User: The target is a Spo0E family sporulation regulatory protein-aspartic acid phosphatase from Paenibacillus, possibly a single domain of it: MQQSEEWECRQKLDVRIEQLRSQMVENGMKYGFLHPSVQHDSRRLDKLILRYYQLERGESPLETKLE

The starting binder is this nanobody: QVQLQESGGGLVQPGGSLRLSCAASGFTFRSYWMYWVRQAPEKGLEWVSTITSGLGKTYYKDSVKGRFTVSRDNAKNTLYLQMNSLKPEDAAQYYCAKDKLKHSSRAFTLLEFLYRGQGTQVTVSS

Predicted complex (target, then binder):
């Protein structure tokens, strides 16, 4: 369960990151890259990308909560 | 290992056309955003065009919109740049490039963080 669950979670993040980055670029081209919504999307992407690479290293939120 | 090999450059008259190709290997081509960048003599690298992963949305520097068309063939691992209505200011070494990392929170990756090939020369003169 744990390995297939991590793989599925990482794949869902991959799709979500790609979609959000494309949305951010589209809005930047239309409204300007300094627009608050574009900058907000960039910060959201930072969090998702960090999560993605944590999962790629085999770290999960449940694993990091264990002491 | 990652390899990007550009071809199709040459000498053309103003108003002429060229089609650049970039053969890619060593990575999952369809999963990466791909870029064309260029460098004229005594100038820095300049972003020209971007195509996103998959079926690919396209973005262009304003000065080339309507004249250049970027495309990709994911089955052949090949990136293309169709350049029409070429101007003297388009003369440069053209590079095919990819993000060094798969994901970025930037609209476009900073040019220094791209992996690029050796380039192909485009010369525009009468």
């Amino acid at each position: 369960m744990q390995q297939s669950e991590e793989w599925e979670c990482r794949q869902k993040l991959d799709v979500r990151i790609e979609q959000l980055r494309s949305q951010m670029v589209e809005n930047g081209m239309k409204y300007g890259f300094l627009h608050p919504s574009v900058q907000h999307d960039s910060r959201r992407l930072d969090k998702l990308i960090l999560r993605y690479y944590q999962l790629e290293r085999g770290e999960s939120p449940l694993e990091t909560k264990l002491e | 290992q990652v390899q990007l090999q550009e071809s199709g450059g040459g000498l053309v008259q103003p108003g002429g056309s060229l089609r650049l190709s970039c053969a890619a290997s060593g990575f999952t081509f369809r999963s990466y955003w791909m870029y064309w960048v260029r460098q004229a003599p005594e100038k820095g690298l300049e972003w020209v065009s971007t195509i996103t992963s998959g079926l690919g949305k396209t973005y262009y520097k304003d000065s080339v919109k309507g004249r250049f068309t970027v495309s990709r063939d994911n089955a052949k691992n090949t990136l293309y740049l169709q350049m029409n209505s070429l101007k003297p200011e388009d003369a440069a070494q053209y590079y095919c490039a990819k993000d060094k990392l798969k994901h970025s929170s930037r609209a476009f990756t900073l040019l220094e963080f791209l992996y690029r090939g050796q380039g192909t020369q485009v010369t525009v003169s009468s």

Where do they meet?

Advisor: The structures and binding effects here are computed predictions rather than measurements. Numbering runs sequentially along each chain.

The site is mostly helical. Target R21 forms a salt bridge with binder D99 and hydrogen bonds with binder Y35 and the CDR3 backbone. Around it, the target presents acidic D14, E18, E26 and D46, and two nonpolar patches: I17, I49 and Y52, and V25, M29 and F33. Each variant is compared with the reference, the best design so far.

User: Does F108L leave binding unchanged?

Advisor: No, predicted binding goes down. In CDR3, F108 lies against target V25, M29 and F33. The smaller leucine may cover less of this patch, but the variant has no reliable pose to confirm that.

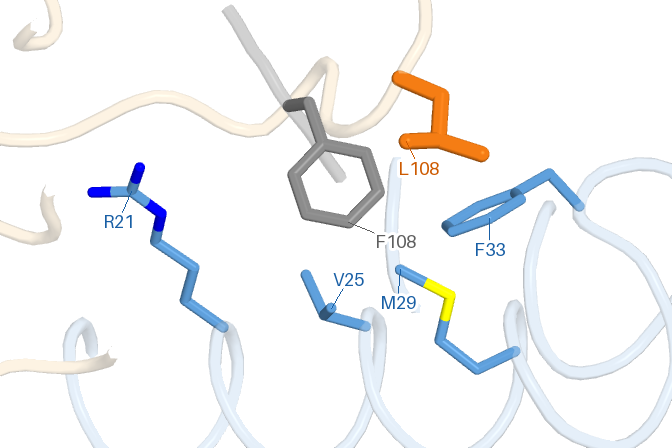
F108L near target V25, M29 and F33, with the old side chain gray, the new one orange and target residues blue. Only one of the repeated predictions is pictured each time, with dashes for its possible hydrogen bonds; the text counts only contacts that most of the models share.

User: Does H103N improve the fit at the interface?

Advisor: No, modelled binding worsens. H103 in CDR3 hydrogen-bonds to target D14 and rests against I17, I49 and Y52. Asparagine's placement is uncertain; it can form hydrogen bonds but probably cannot replace the ring's packing.

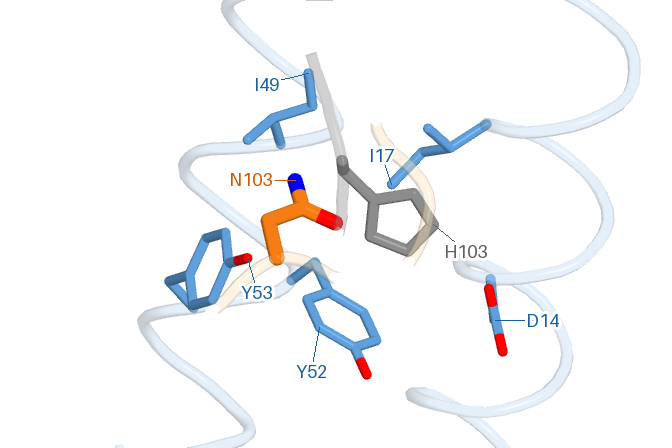
H103N, overlaid on the reference pose, near target D14, I17, I49 and Y52.

User: Is A107P beneficial, detrimental or neutral?

Advisor: Beneficial in the prediction, so this variant becomes the reference. Both residues touch target F33, and binder R106 loses its backbone hydrogen bond to target R21, so contacts don't explain the gain. Proline may stiffen CDR3 in a suitable shape.

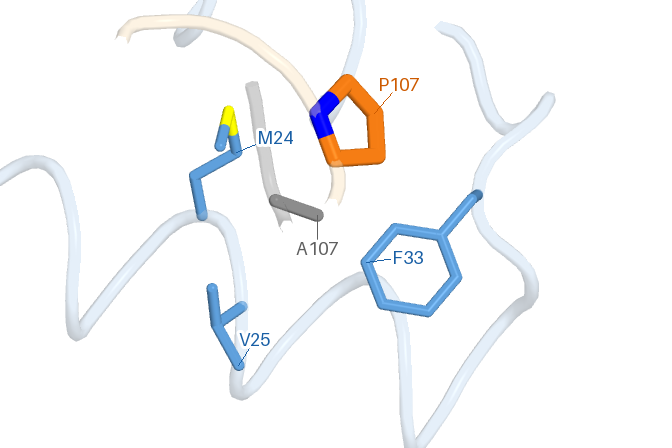
A107P beside target M24, V25 and F33.

User: Does the F108Y variant outperform the reference?

Advisor: No, it is predicted to underperform. In the reference, F108 contacts target V25 and F33. Tyrosine adds a hydroxyl that may be costly to bury there, though its position is unresolved.

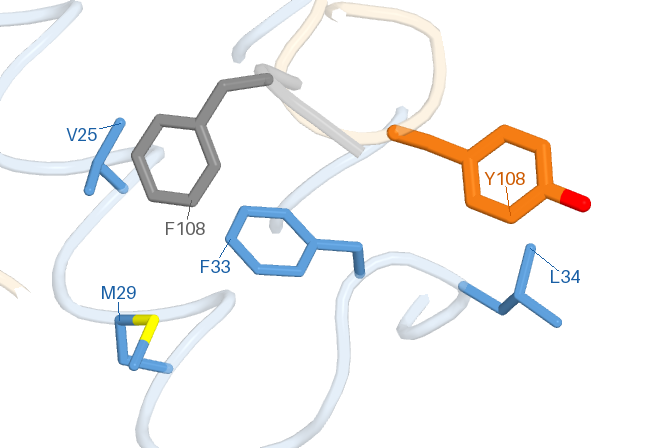
F108Y, overlaid on the reference pose, near target V25, M29 and F33.

User: Does H103F/F108L leave binding where it is?

Advisor: No, computed binding goes up, and both substitutions join P107 in the reference. F103 gives up the hydrogen bond to target D14 but keeps histidine's packing and extends it to E18. L108 retains target V25 and loses F33. Elsewhere, binder K102 gains a backbone hydrogen bond to target Y53, while binder S105 stops packing against target D46.

F108L alone is unfavorable in the starting design, but proline is now present too, so neither substitution can be credited separately.

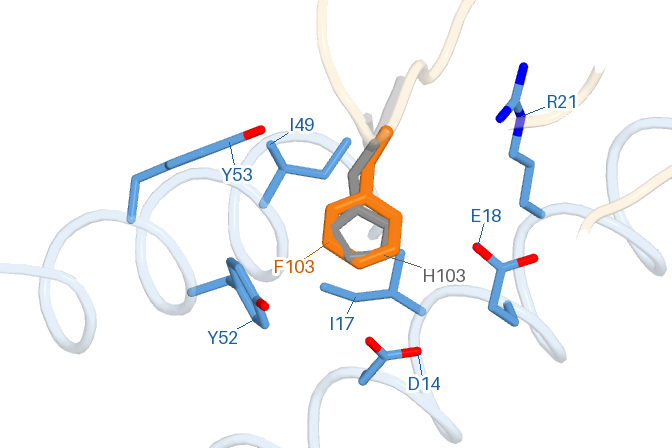
H103F among target D14, I17, E18, I49 and Y52.

User: Does K102R make the interface more complementary?

Advisor: No, predicted binding worsens. Arginine keeps this CDR3 position's salt bridge to target D14 and backbone hydrogen bond to Y53, and adds a hydrogen bond to Y52. Binder P107 and L108 also gain packing, so the contacts don't account for the decline.

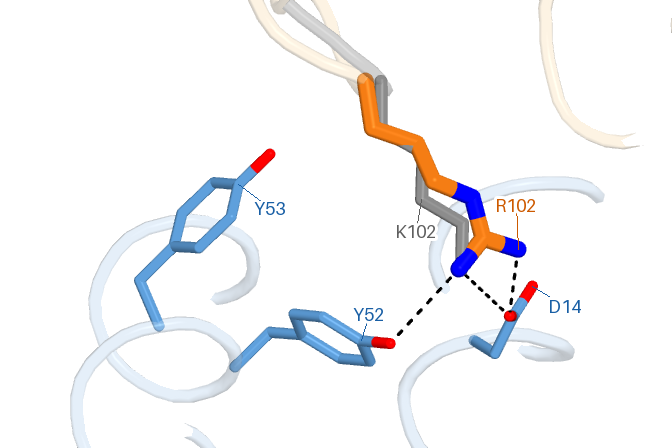
K102R beside target D14, Y52 and Y53.

User: How would you label S53G/S104G: beneficial, detrimental or neutral?

Advisor: Strongly detrimental, by prediction. In the reference, S53 in CDR2 hydrogen-bonds to target E18, and S104 in CDR3 makes a backbone hydrogen bond to target R21. The variant cannot be placed reliably. Glycines remove the hydroxyls and may loosen both loops.

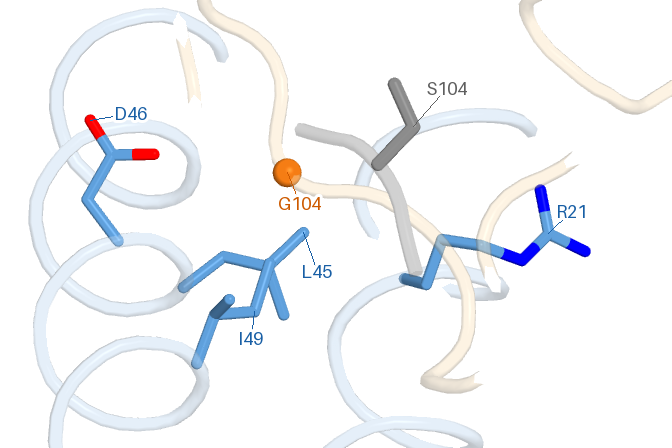
S104G near target R21, L45, D46 and I49.

User: Is it fair to say W33N/S104D beats the reference?

Advisor: No, its expected binding is far weaker. W33 in CDR1 hydrogen-bonds to target E18 and covers R21 and V25, while binder S104 bonds to R21 through the backbone. No dependable pose emerges, but asparagine offers much less surface, and aspartate may be repelled by nearby target D46.

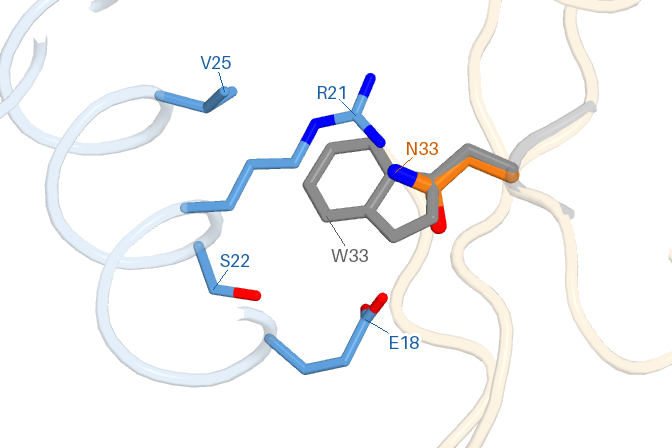
W33N, overlaid on the reference pose, near target E18, R21 and V25.

User: Is binding the same with Y59R/R106M?

Advisor: No, modelled binding falls sharply. Y59 in CDR2 lies against target V25 and E26 and hydrogen-bonds to the latter, whereas R106 in CDR3 only grazes target M24. Losing the tyrosine is a plausible cause, but the new contacts are uncertain and either substitution could contribute.

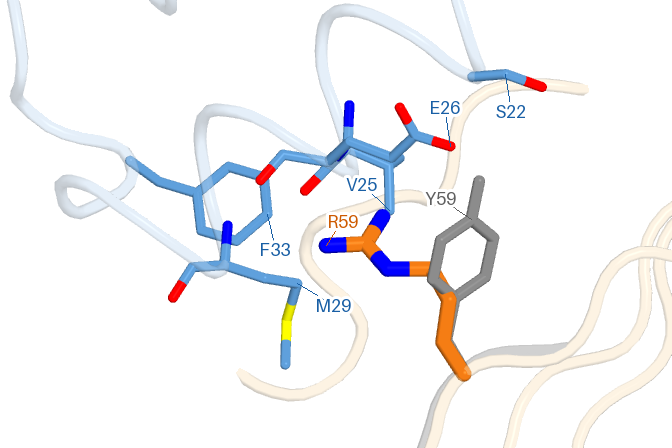
Y59R, overlaid on the reference pose, near target V25, E26 and M29.

User: Does S53W improve complementarity?

Advisor: No, predicted binding is much worse. The serine hydroxyl that bonds to target E18 is gone, and the bulky indole may not fit beside that residue. Without a trustworthy pose, crowding remains an inference.

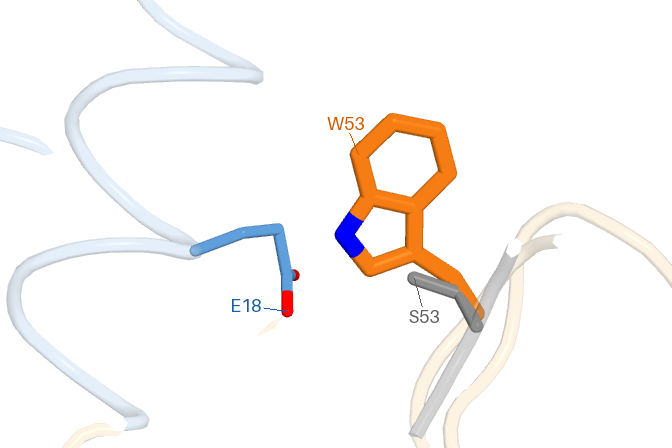
S53W beside target E18.

User: Is L101D/P107L helpful, harmful or neutral?

Advisor: Harmful to computed binding. CDR3 position 101 only brushes target Y53 with either residue. Position 107 trades target F33 for M24, binder L108 picks up F33, and binder S105 loses its packing against target S42. The loop may miss proline's rigidity or tolerate the added charge poorly.

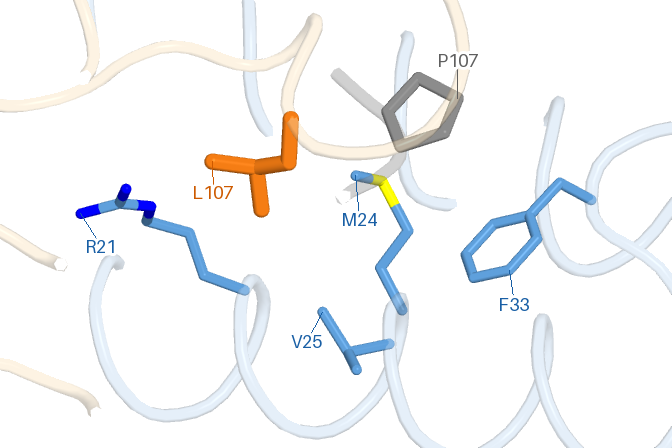
P107L near target M24, V25 and F33.

User: Does F103Y/L108E outperform the reference?

Advisor: No, it is predicted to fall far short. F103 sits against target D14, I17, E18, I49 and Y52, and L108 against target V25. The variant's arrangement is unclear, but a hydroxyl and a carboxylate could both be costly to strip of water at these packing sites.

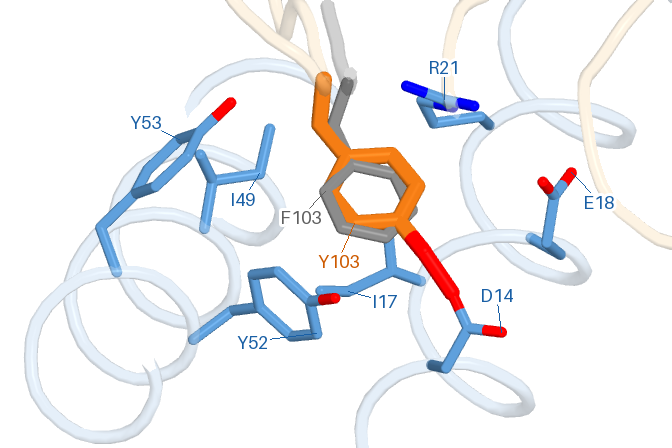
F103Y among target D14, I17, E18, I49 and Y52.

User: Does F103H/L111V leave binding unchanged?

Advisor: No, predicted binding rises greatly, and this variant becomes the reference. Histidine, the starting residue at 103, keeps all of phenylalanine's packing partners and adds hydrogen bonds to target D14 and E18. A ring with polar nitrogens plausibly suits a nonpolar patch with an acidic rim.

CDR3 position 111 has no consistent target contact before or after, but valine could influence the loop's shape. Since H103F also belongs to a favorable pair, histidine cannot take sole credit.

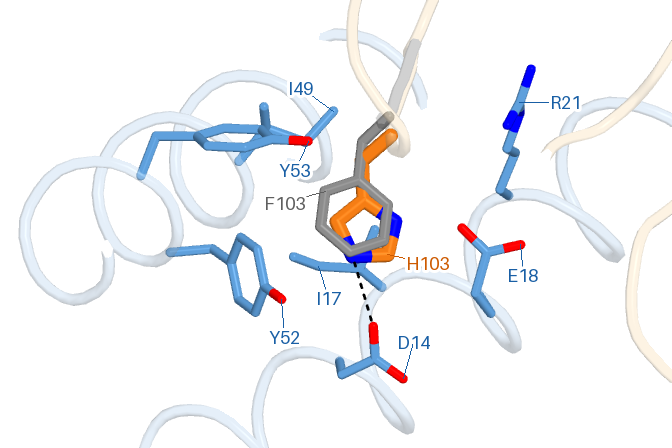
F103H among target D14, I17, E18, I49 and Y52.

User: Does Y59I/S104D give a better fit?

Advisor: No, modelled binding worsens greatly. Y59 now contacts target V25, E26 and M29, with a hydrogen bond to E26 that isoleucine cannot make. Aspartate might disturb the backbone hydrogen bond between binder S104 and target R21. The variant's pose is too uncertain to check either idea.

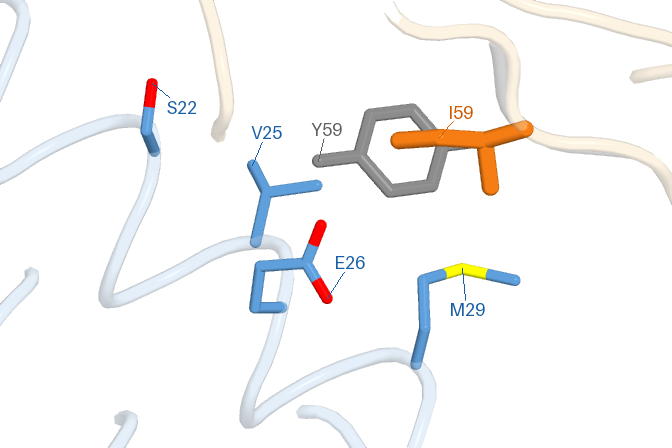
Y59I, overlaid on the reference pose, near target V25, E26 and M29.

User: Which describes L101H/L108S: beneficial, detrimental or neutral?

Advisor: Detrimental, with a large predicted loss. L101 rests on target Y53 and L108 on target V25, and their replacements scarcely reach those partners. Lost hydrophobic packing seems to outweigh the hydrogen bonds regained from binder S53 to target E18 and from the binder's R106 backbone to target R21.

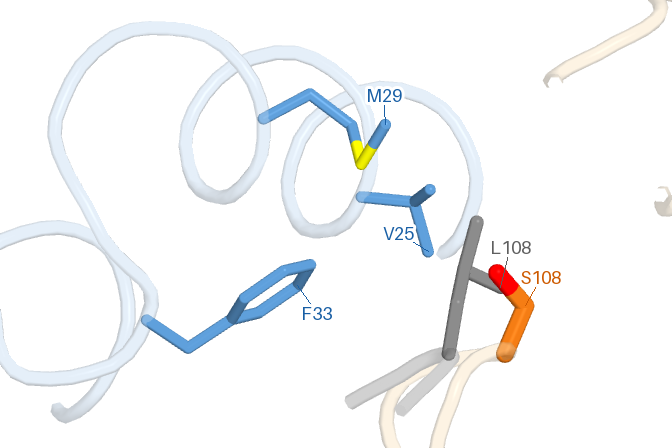
L108S near target V25, M29 and F33.

User: Would you say L101Y/P107L binds better than the reference?

Advisor: No, it is expected to underperform. Y101 makes only glancing contact with target Y53, and binder K102 loses its backbone hydrogen bond to that residue. L107 keeps contact with target F33, joined by binder T109, but binder R106 comes close to target R21. Repulsion between these arginines may add to the cost.

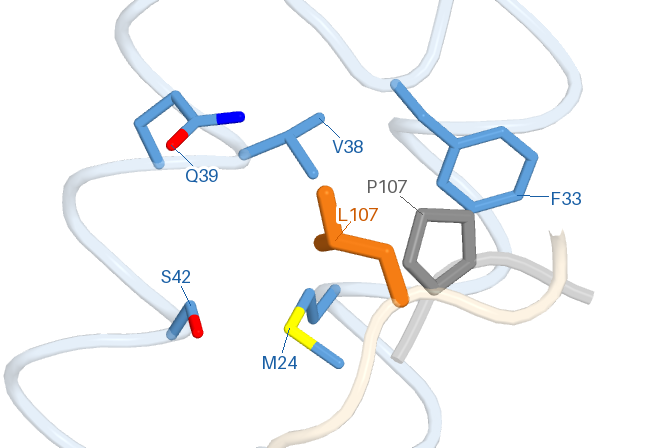
P107L near target M24, F33 and V38.

User: Which design ranks highest overall?

Advisor: The one carrying A107P/F108L/L111V relative to the start. Its predicted binding is far better than the starting design's, and its modelled interface is moderately confident.

Its sequence is: QVQLQESGGGLVQPGGSLRLSCAASGFTFRSYWMYWVRQAPEKGLEWVSTITSGLGKTYYKDSVKGRFTVSRDNAKNTLYLQMNSLKPEDAAQYYCAKDKLKHSSRPLTLVEFLYRGQGTQVTVSS

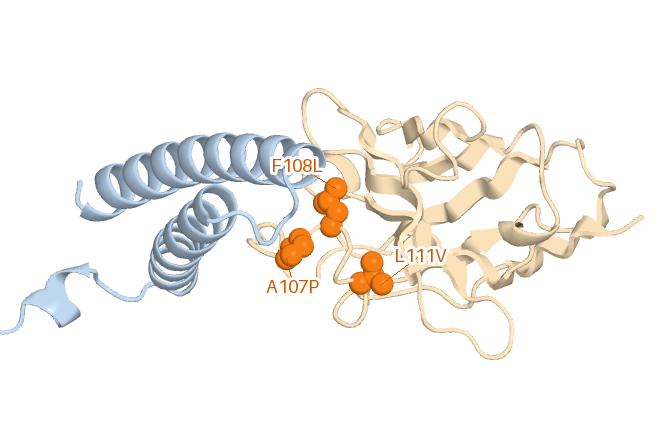
The whole final complex, with the target pale blue, the binder pale orange and the side chains of A107P/F108L/L111V as orange spheres.

User: What does this target want from a binder?

Advisor: The predictions favor surrounding target R21 with an acid at binder position 99, aromatics at 33 and 35, and the CDR3 backbone. The target's acids take polar partners: binder K102 for D14, K57 and Y59 for E26, and S105 for D46. Binder position 103 favors a ring against target I17, I49 and Y52, histidine in the best design, though phenylalanine also serves. Proline is favored at 107 beside target F33, with nonpolar side chains at 101 and 108 for target Y53 and V25.

In the binder, the predictions disfavor tryptophan at 53, arginine at 102, asparagine at 103 and polar groups at 108. Replacing W33, Y59, L101 or S104 also looks risky, although that evidence comes only from paired substitutions.